Mutations in a minibinder against a Lentzea DUF5753 domain-containing protein

Target sequence: MRLRTVVEHLNAAATMTCWHTHMVPLFLQTSDYMRAVLHASSTASGDELEARVQARLAMQELLQNVVKSTFVIHELALRLMVGGAEVQSAQVLHLMFMANRQNITVRIVPAANGAHAGLAGPFTRLTFAKYEPLIWVETENSSLFAEADAAIEGYERVIRALDDDALDVDASKELMVRLYENLCVNY

Starting minibinder sequence: MTEAERRRRAFDDEAYDFYVRWFYKKKRGEADDEEDAEIERMVRRTRRQARRDRDGRGRYDFVPPDEDR

Modelled complex:
């Protein structure tokens, strides 16, 4: 039986590996950050905006079903000002402390390294006990799932290259702390 | 495992547990100034411990690191 929805995939997933280029991963976003993203990227307002925030928060609860989650985040995702300095600094603080959770790994790809293997955009790889891996990509209006062996192999090459490029966990935390402190001092 | 590694892991666990409780209190308007200050102390300790582990010893003990230059 093939899984049909994002919810079904996340409920079945053993591991998750995410690559994010310009925003904090959905699973690690605060609700204020979510509102700021939705406000900037859509015409939603009022009750419609809040309904979309609640849907995203409900998806975050599914993270608890995944045994191990790895988030590889480009430094620019932490430097892009989303929602003003108060919202952005709270978001970076949230990321720092969520990274202390034992089943969550956060690693940062520094901007100083220049071009990287993930320039085509963000994606998530899910692995399963009972199913072959798949790639999940969110676009503005759709979720795309890639299951073909060649596509999976291509994304796994990207993941390996990003793994080589990313700071280790400790250096990643230090960078997050520095970015947080700069937001607090300069704004 | 070394004593430094044990201290780092214990700190990570303590910091996560405190943050989660603080986060929900903050959303309910129930976090007090002392709890907020403890979050900021944990931020500073995180940076100091990460630098100590990476660089070995001593470099942080007497000179605060520059934030930016």
């Amino acid at each position: 039986m093939r899984l049909r929805t994002v919810v079904e995939h996340l409920n079945a997933a053993a591991t998750m590996t995410c690559w994010h280029t310009h925003m904090v991963p959905l699973f690690l976003q605060t609700s204020d950050y979510m509102r700021a993203v939705l406000h900037a990227s859509s015409t939603a307002s009022g009750d419609e905006l809040e309904a979309r925030v609640q849907a995203r928060l409900a998806m975050q609860e599914l993270l608890q079903n995944v045994v191990k989650s790895t988030f590889v985040i480009h430094e620019l995702a932490l430097r892009l000002m989303v929602g003003g300095a108060e919202v952005q600094s709270a978001q970076v603080l949230h990321l720092m402390f969520m990274a202390n959770r034992q089943n969550i790994t956060v690693r940062i790809v520094p901007a100083a390294n220049g071009a990287h293997a993930g320039l085509a955009g963000p994606f998530t790889r899910l692995t399963f006990a009972k199913y072959e891996p798949l790639i999940w990509v969110e676009t503005e209006n759709s979720s795309l799932f890639a299951e073909a062996d060649a596509a999976i192999e291509g994304y796994e090459r990207v993941i390996r290259a990003l793994d080589d490029d990313a700071l280790d966990v400790d250096a990643s935390k230090e960078l997050m702390v520095r970015l947080y402190e700069n937001l607090c001092v300069n704004y | 495992m070394t004593e430094a590694e044990r201290r780092r892991r214990a700190f990570d666990d303590e910091a996560y547990d405190f943050y989660v409780r603080w986060f929900y209190k903050k959303k309910r308007g129930e976090a007090d100034d002392e709890e907020d200050a403890e979050i900021e102390r944990m931020v500073r300790r995180t940076r100091r411990q990460a630098r100590r582990d990476r660089d070995g010893r001593g470099r942080y003990d007497f000179v605060p690191p520059d934030e930016d230059r």

All structures and binding outcomes on this page come from computation, and none has been measured.

Variant 1. Val43 to Tyr and Thr46 to Met are applied to the starting design, the first parent sequence. Both lie in binder helix 2, where Val43 sits against target Met96, Phe97, Val177 and Tyr180, and Thr46 against target Lys173 and Val177. The pair yields a much looser predicted binder, and the parent sequence stays. The variant cannot be placed reliably on the target, possibly because two larger side chains crowd a closely fitted surface.

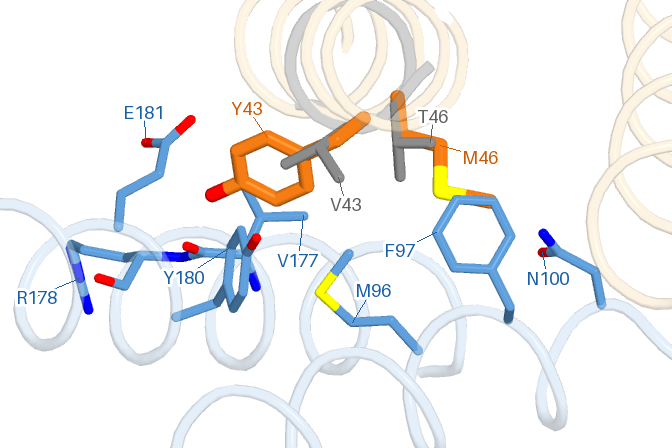
Val43 to Tyr and Thr46 to Met, overlaid on the parent pose near target Met96, Phe97, Val177 and Tyr180, with old side chains gray, new ones orange and target residues blue. Throughout, dashed lines are the polar contacts of just the one model drawn; some don't hold up in repeat predictions, and the text doesn't count them.

Variant 2. The mutations are Asp12 to Ser, Ala15 to Trp and Arg54 to His. In helix 1, Asp12 touches target Asn100 and forms a salt bridge with target Lys173, while Ala15 rests on target Phe97. In helix 2, Arg54 pairs with target Glu174. The predicted effect is strongly unfavorable, and the set is dropped. No dependable complex emerges. Lost charge pairs or the bulk of tryptophan beside Phe97 could each be responsible.

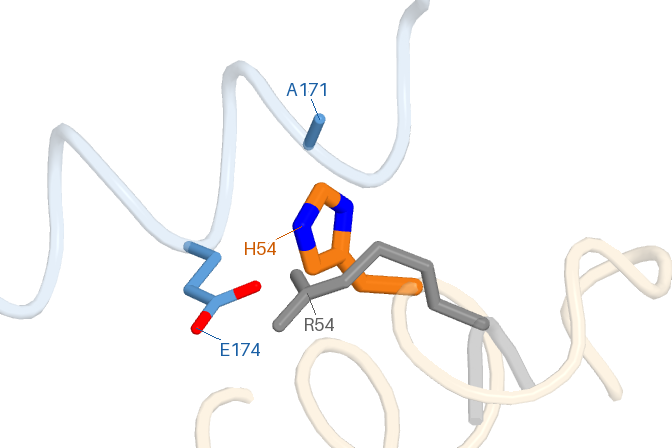
Arg54 to His, with target Ala171 and Glu174.

Variant 3. This variant combines Trp22 to Arg, Lys27 to Asp and Thr46 to Asp. Trp22 lies against target Leu93, Lys27 hydrogen-bonds to target Ser31, and Thr46 meets target Lys173 and Val177. It is classed as sharply affinity-reducing in the prediction and is discarded. Its position on the target is uncertain, but charged groups would plausibly be poor neighbors for the nonpolar Leu93 and Val177.

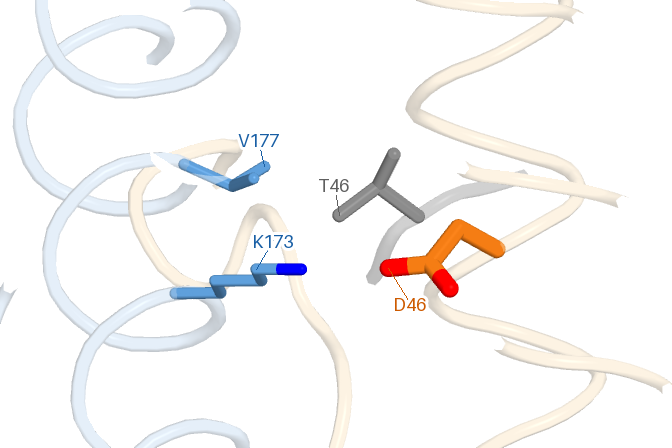
Thr46 to Asp, overlaid on the parent pose beside target Lys173 and Val177.

Variant 4. Phe23 to Thr changes a helix 1 residue that only grazes target Thr30 and His94. Glu40 to Trp changes a helix 2 residue that lies along target Tyr180 and hydrogen-bonds to it. The pair is expected to weaken binding and is not kept. Thr23 makes no lasting contact, and Trp40 touches target Tyr180 and Cys184 without the hydrogen bond. The binder shifts, and its Val43 loses target Phe97. The added bulk may not make up for the lost polar contact.

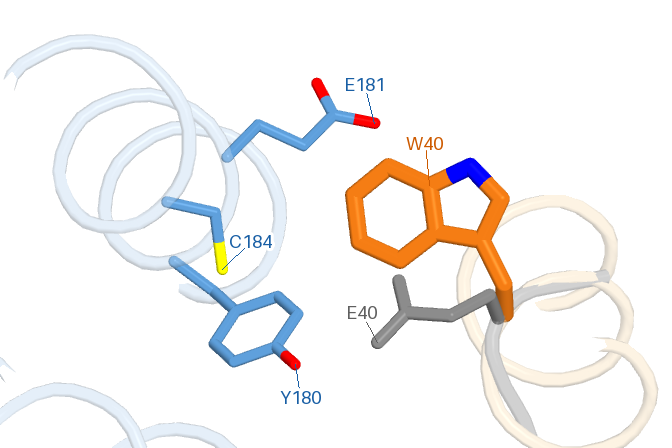
Glu40 to Trp, with target Tyr180, Glu181 and Cys184.

Variant 5. Glu40 to Arg reverses the charge of the residue bonded to target Tyr180. Val43 to Ile adds a carbon amid target Met96, Phe97, Val177 and Tyr180. Judged against the parent sequence, the modelled hold is looser, so neither mutation is retained. Ile43 keeps the contacts of valine and adds target Leu93, whereas Arg40 has no stable partner. Losing the Tyr180 hydrogen bond is the likelier cause, though it is not tested separately.

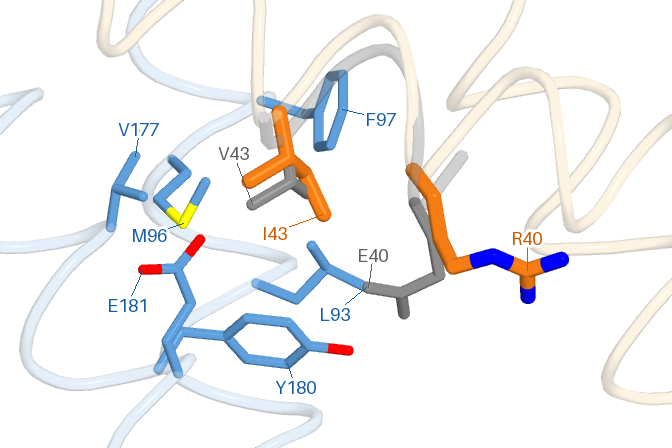
Val43 to Ile and Glu40 to Arg, with target Leu93, Met96, Phe97, Val177 and Tyr180.

Variant 6. Tyr19 to His is paired with Tyr60 to Phe. Tyr19, in helix 1, covers target Leu93, His94 and Phe97 and hydrogen-bonds to His94, while Tyr60, in a loop, just brushes target Glu174. The model estimates greatly diminished binding, and the parent sequence stands. The binder docks differently: His19 hydrogen-bonds to target Ser89 and Tyr180 and touches target Ala90 and Leu93, and Phe60 has no regular partner. The smaller, more polar histidine probably cannot replace tyrosine on the original patch.

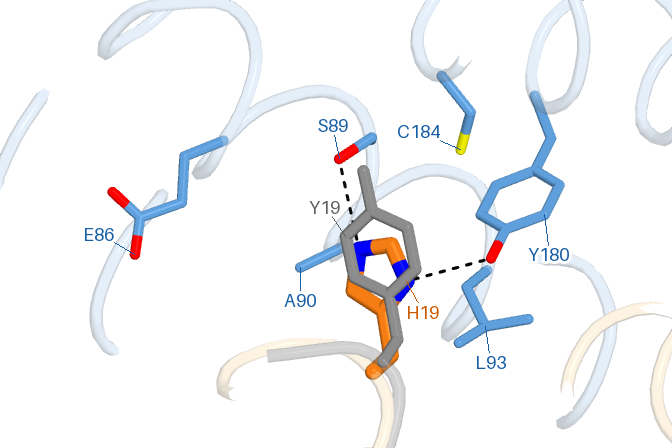
Tyr19 to His, with the parent overlaid on the new pose near target Ser89, Ala90, Leu93 and Tyr180.

Variant 7. Arg47 to Tyr and Arg51 to Lys both fall in helix 2. Arg47 touches target Val177 and forms a salt bridge with target Glu181, Arg51 pairs with target Glu174, and both sit near the like-charged target Arg178. The mutations yield a looser predicted binder and are set aside. In a shifted pose, Tyr47 meets target Met98 and Arg101, and Lys51 makes no persistent contact. Binder Tyr16 loses target Met98, and binder Thr46 loses target Val177. Giving up both salt bridges may leave the helix poorly anchored.

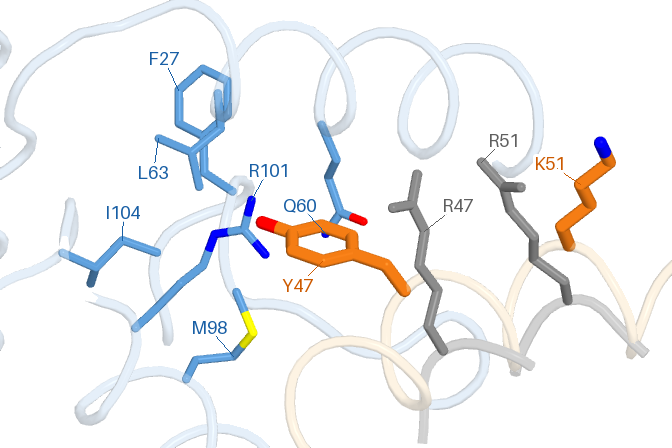
Arg47 to Tyr and Arg51 to Lys, with the parent overlaid on the new pose near target Met98 and Arg101.

Variant 8. Phe23 to Lys and Tyr24 to Asp alter neighbors in helix 1. Phe23 lightly touches target Thr30 and His94, and Tyr24 has no consistent target contact. There is essentially no predicted effect, and the parent sequence is unchanged. Lys23 skims His94 and Asp24 stays clear of the target, although binder Val43 loses target Phe97. These peripheral positions seem to tolerate charge.

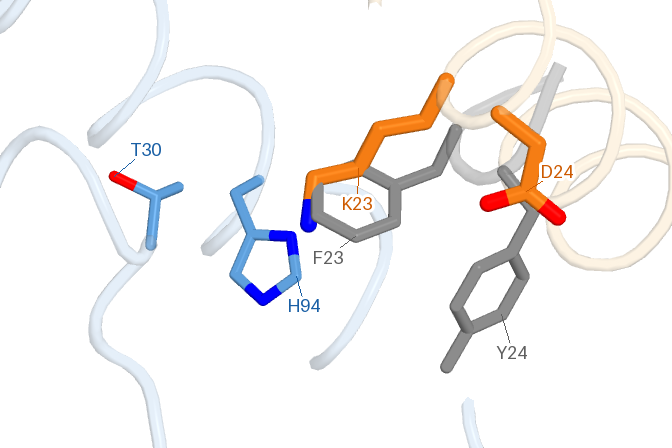
Phe23 to Lys and Tyr24 to Asp, with target Thr30 and His94.

Variant 9. The mutations are Tyr16 to Arg, Glu40 to Leu and Arg54 to Tyr. Tyr16, in helix 1, lies against target Met98, Asn100 and Arg101, Glu40 bonds to target Tyr180, and Arg54 pairs with target Glu174. The prediction classes the set as strongly affinity-reducing, and it is dropped. No trustworthy binding mode is found. Arg16 could repel target Arg101, and the other two mutations give up polar contacts, so the cause may be shared.

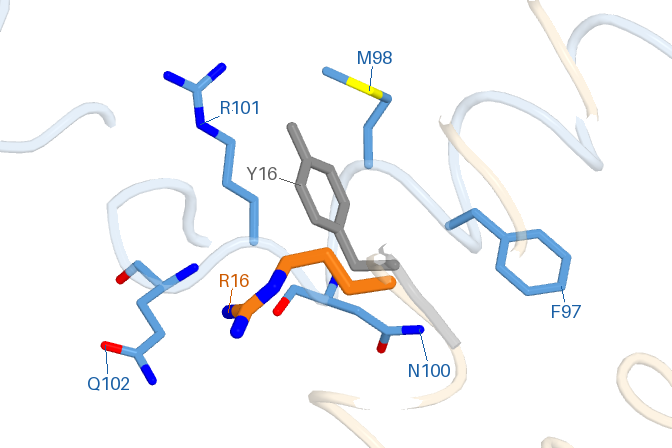
Tyr16 to Arg, overlaid on the parent pose near target Met98, Asn100 and Arg101.

Variant 10. This variant carries Asp12 to Thr, Lys27 to Pro and Glu67 to Trp. Asp12 contacts target Asn100 and Lys173, Lys27 bonds to target Ser31, and Glu67 is a loop residue without a regular partner. Binding is expected to weaken, so the parent sequence remains. The binder takes a different pose, in which none of the new residues holds a contact. Proline may disturb helix 1, and threonine may be too short to reach Asn100.

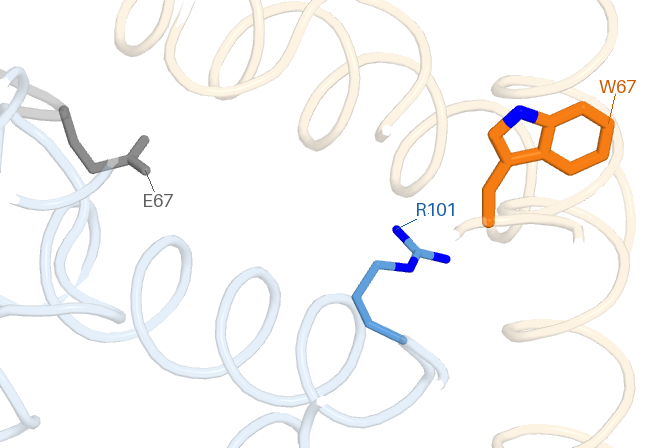
Glu67 to Trp, with the parent overlaid on the new pose near target Arg101.

Variant 11. Ile39 to Val shortens a helix 2 side chain resting on target Leu93 and Phe97. Arg51 to His replaces a salt-bridge partner of target Glu174. Against the parent sequence, the predicted hold is about as firm, and the pair is not adopted. Val39 keeps both hydrophobic contacts, while His51 only grazes Glu174. That salt bridge appears dispensable, perhaps because binder Arg54 also pairs with Glu174 and the repulsion from target Arg178 is relieved.

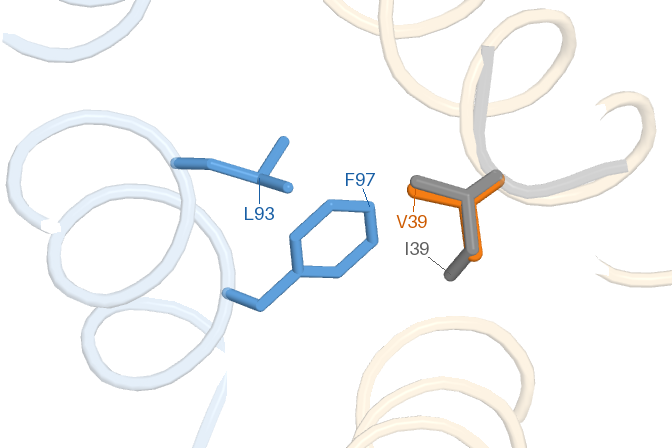
Ile39 to Val, with target Leu93 and Phe97.

Variant 12. Arg47 to Lys is combined with Ala50 to Leu, both in helix 2. Arg47 touches target Val177 and pairs with target Glu181 near target Arg178, while Ala50 hardly reaches target Asp170 and Glu174. The model estimates improved binding, and this variant becomes the parent sequence. Lys47 keeps Val177 and the Glu181 salt bridge, and Leu50 lies against target Asp170, Lys173 and Glu174. Neither Lys47 nor binder Arg51 is now close to Arg178, though binder Val43 and Thr46 lose Val177. Leucine probably fills space along the carbon stems of the charged side chains, and reduced repulsion may also help.

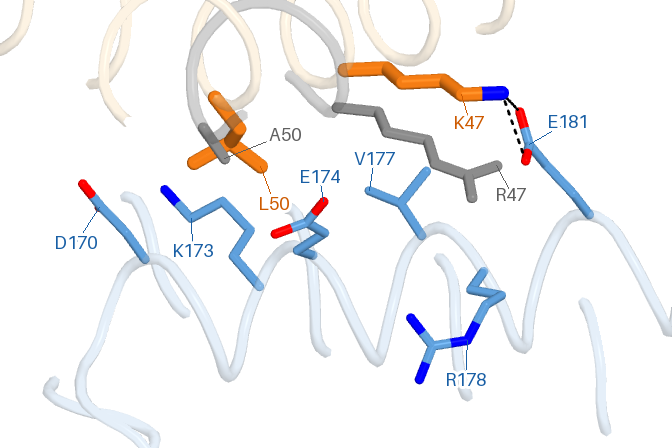
Arg47 to Lys and Ala50 to Leu, with target Asp170, Lys173, Glu174, Val177, Arg178 and Glu181.

Variant 13. The mutations are Asp12 to Gln, Phe23 to His and Arg59 to Pro. In the current parent sequence, Asp12 touches target Asn100 and pairs with target Lys173, Phe23 rests on target Thr30 and His94, and the loop residue Arg59 has no lasting contact. Together they yield a tighter predicted binder, and all three are carried forward. Gln12 keeps Asn100 without the salt bridge, His23 keeps only Thr30, and Pro59 stays off the target. Binder Arg8 is no longer near target Lys173, which may ease repulsion, but the contacts do not clearly explain the gain.

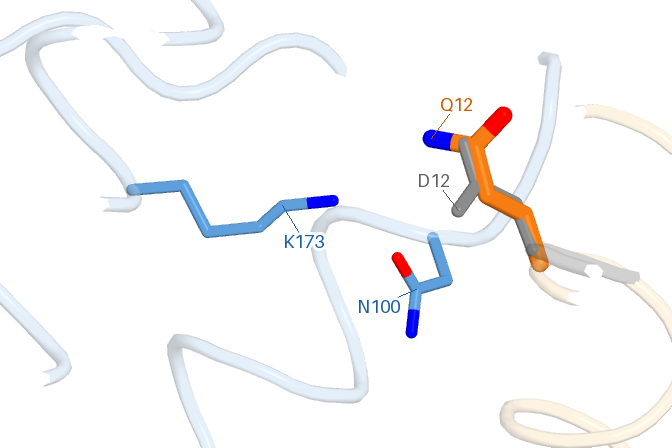
Asp12 to Gln, with target Asn100 and Lys173.

Variant 14. Ile39 to Val, beside target Leu93 and Phe97, is now paired with Glu40 to Ala, at the hydrogen bond to target Tyr180. The predicted effect is strongly unfavorable, and both are discarded. The model cannot settle on a placement for the binder. Val39 is tolerated in variant 11, so suspicion falls on the loss of Glu40, although the parent and the accompanying mutation differ.

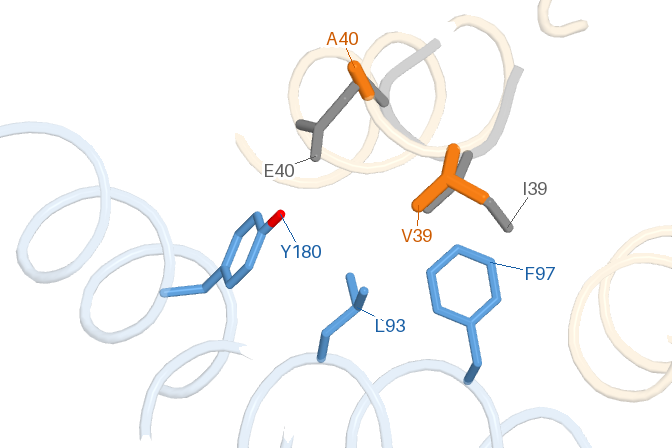
Ile39 to Val and Glu40 to Ala, overlaid on the parent pose near target Leu93, Phe97 and Tyr180.

Variant 15. Tyr60 to Leu, Phe62 to Val and Pro65 to Tyr lie in the binder's C-terminal loop, where none of the old residues keeps contact with the target. The computed classification is affinity-neutral, and the parent sequence stays. The new residues form no stable contacts either, suggesting that this tail contributes little to the interface.

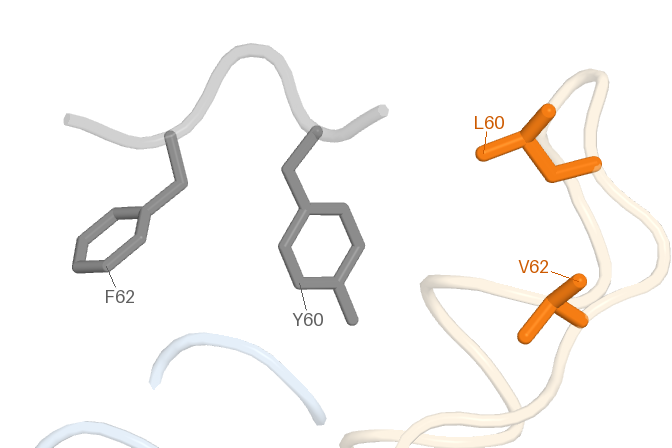
Phe62 to Val and Tyr60 to Leu, with the parent overlaid on the new pose and no target residue near enough to draw.

Variant 16. This variant combines Ala15 to Leu, Tyr19 to Phe and Met42 to Val. All three old residues touch target Phe97, and Tyr19 also covers target Leu93 and hydrogen-bonds to target His94. Binding is expected to weaken greatly, and the set is dropped. No reliable complex is obtained. Crowding at position 15, loss of the tyrosine hydroxyl and shorter reach at position 42 could all spoil the fit around Phe97.

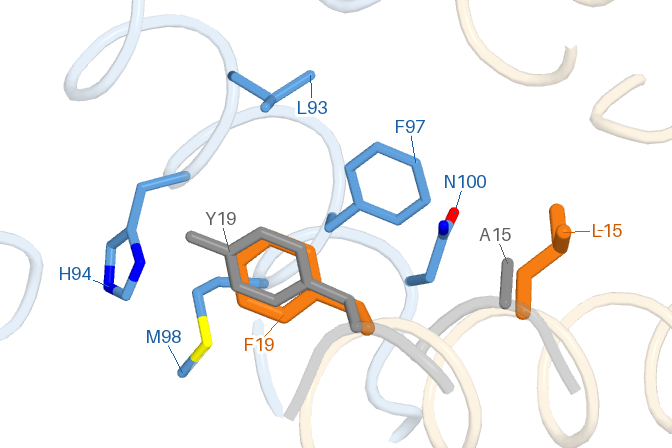
Tyr19 to Phe and Ala15 to Leu, overlaid on the parent pose near target Leu93, His94 and Phe97.

The best design overall is variant 13, which carries Asp12 to Gln, Phe23 to His, Arg47 to Lys, Ala50 to Leu and Arg59 to Pro. It is predicted to bind far better than the starting design, with a confidently modelled interface.

Final sequence: MTEAERRRRAFQDEAYDFYVRWHYKKKRGEADDEEDAEIERMVRRTKRQLRRDRDGRGPYDFVPPDEDR

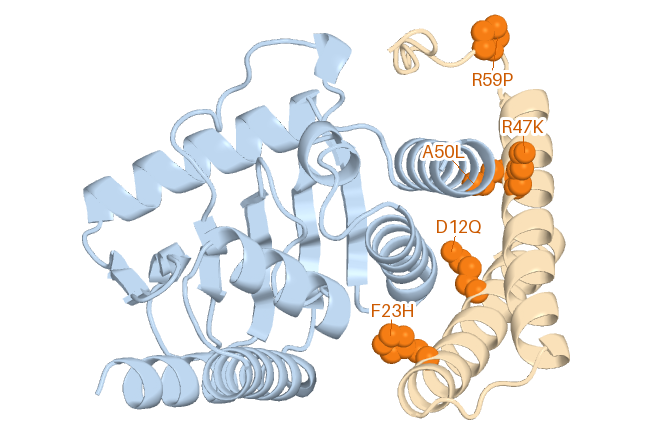
The whole final complex, with the target pale blue, the binder pale orange and the side chains that differ from the start as orange spheres.

The predictions favor a close, largely nonpolar fit around target Leu93, Met96 and Phe97, supplied by binder Ala15, Tyr19, Trp22, Ile39, Met42 and Val43. Positions 15 and 43 appear to suit small side chains, and position 39 accepts isoleucine or valine. Binder Tyr19 and Glu40 hydrogen-bond to target His94 and Tyr180, and every variant that replaces either fares worse. Binder Tyr16 adds an aromatic ring against target Met98, Asn100 and Arg101.

Along the target's charged helix, the favored design has Leu50 against target Asp170, Lys173 and Glu174, with salt bridges from binder Arg8, Lys47 and Arg54 to target Asp170, Glu181 and Glu174, respectively. Position 12 can be a neutral glutamine touching target Asn100, while positions 23, 24 and 51 and the tail allow some latitude.

Because every variant changes several residues, these preferences are inferences. The predictions argue against bulky side chains crowded around target Phe97, new charges against target Leu93 or Val177, and loss of the hydrogen bonds to target His94 and Tyr180.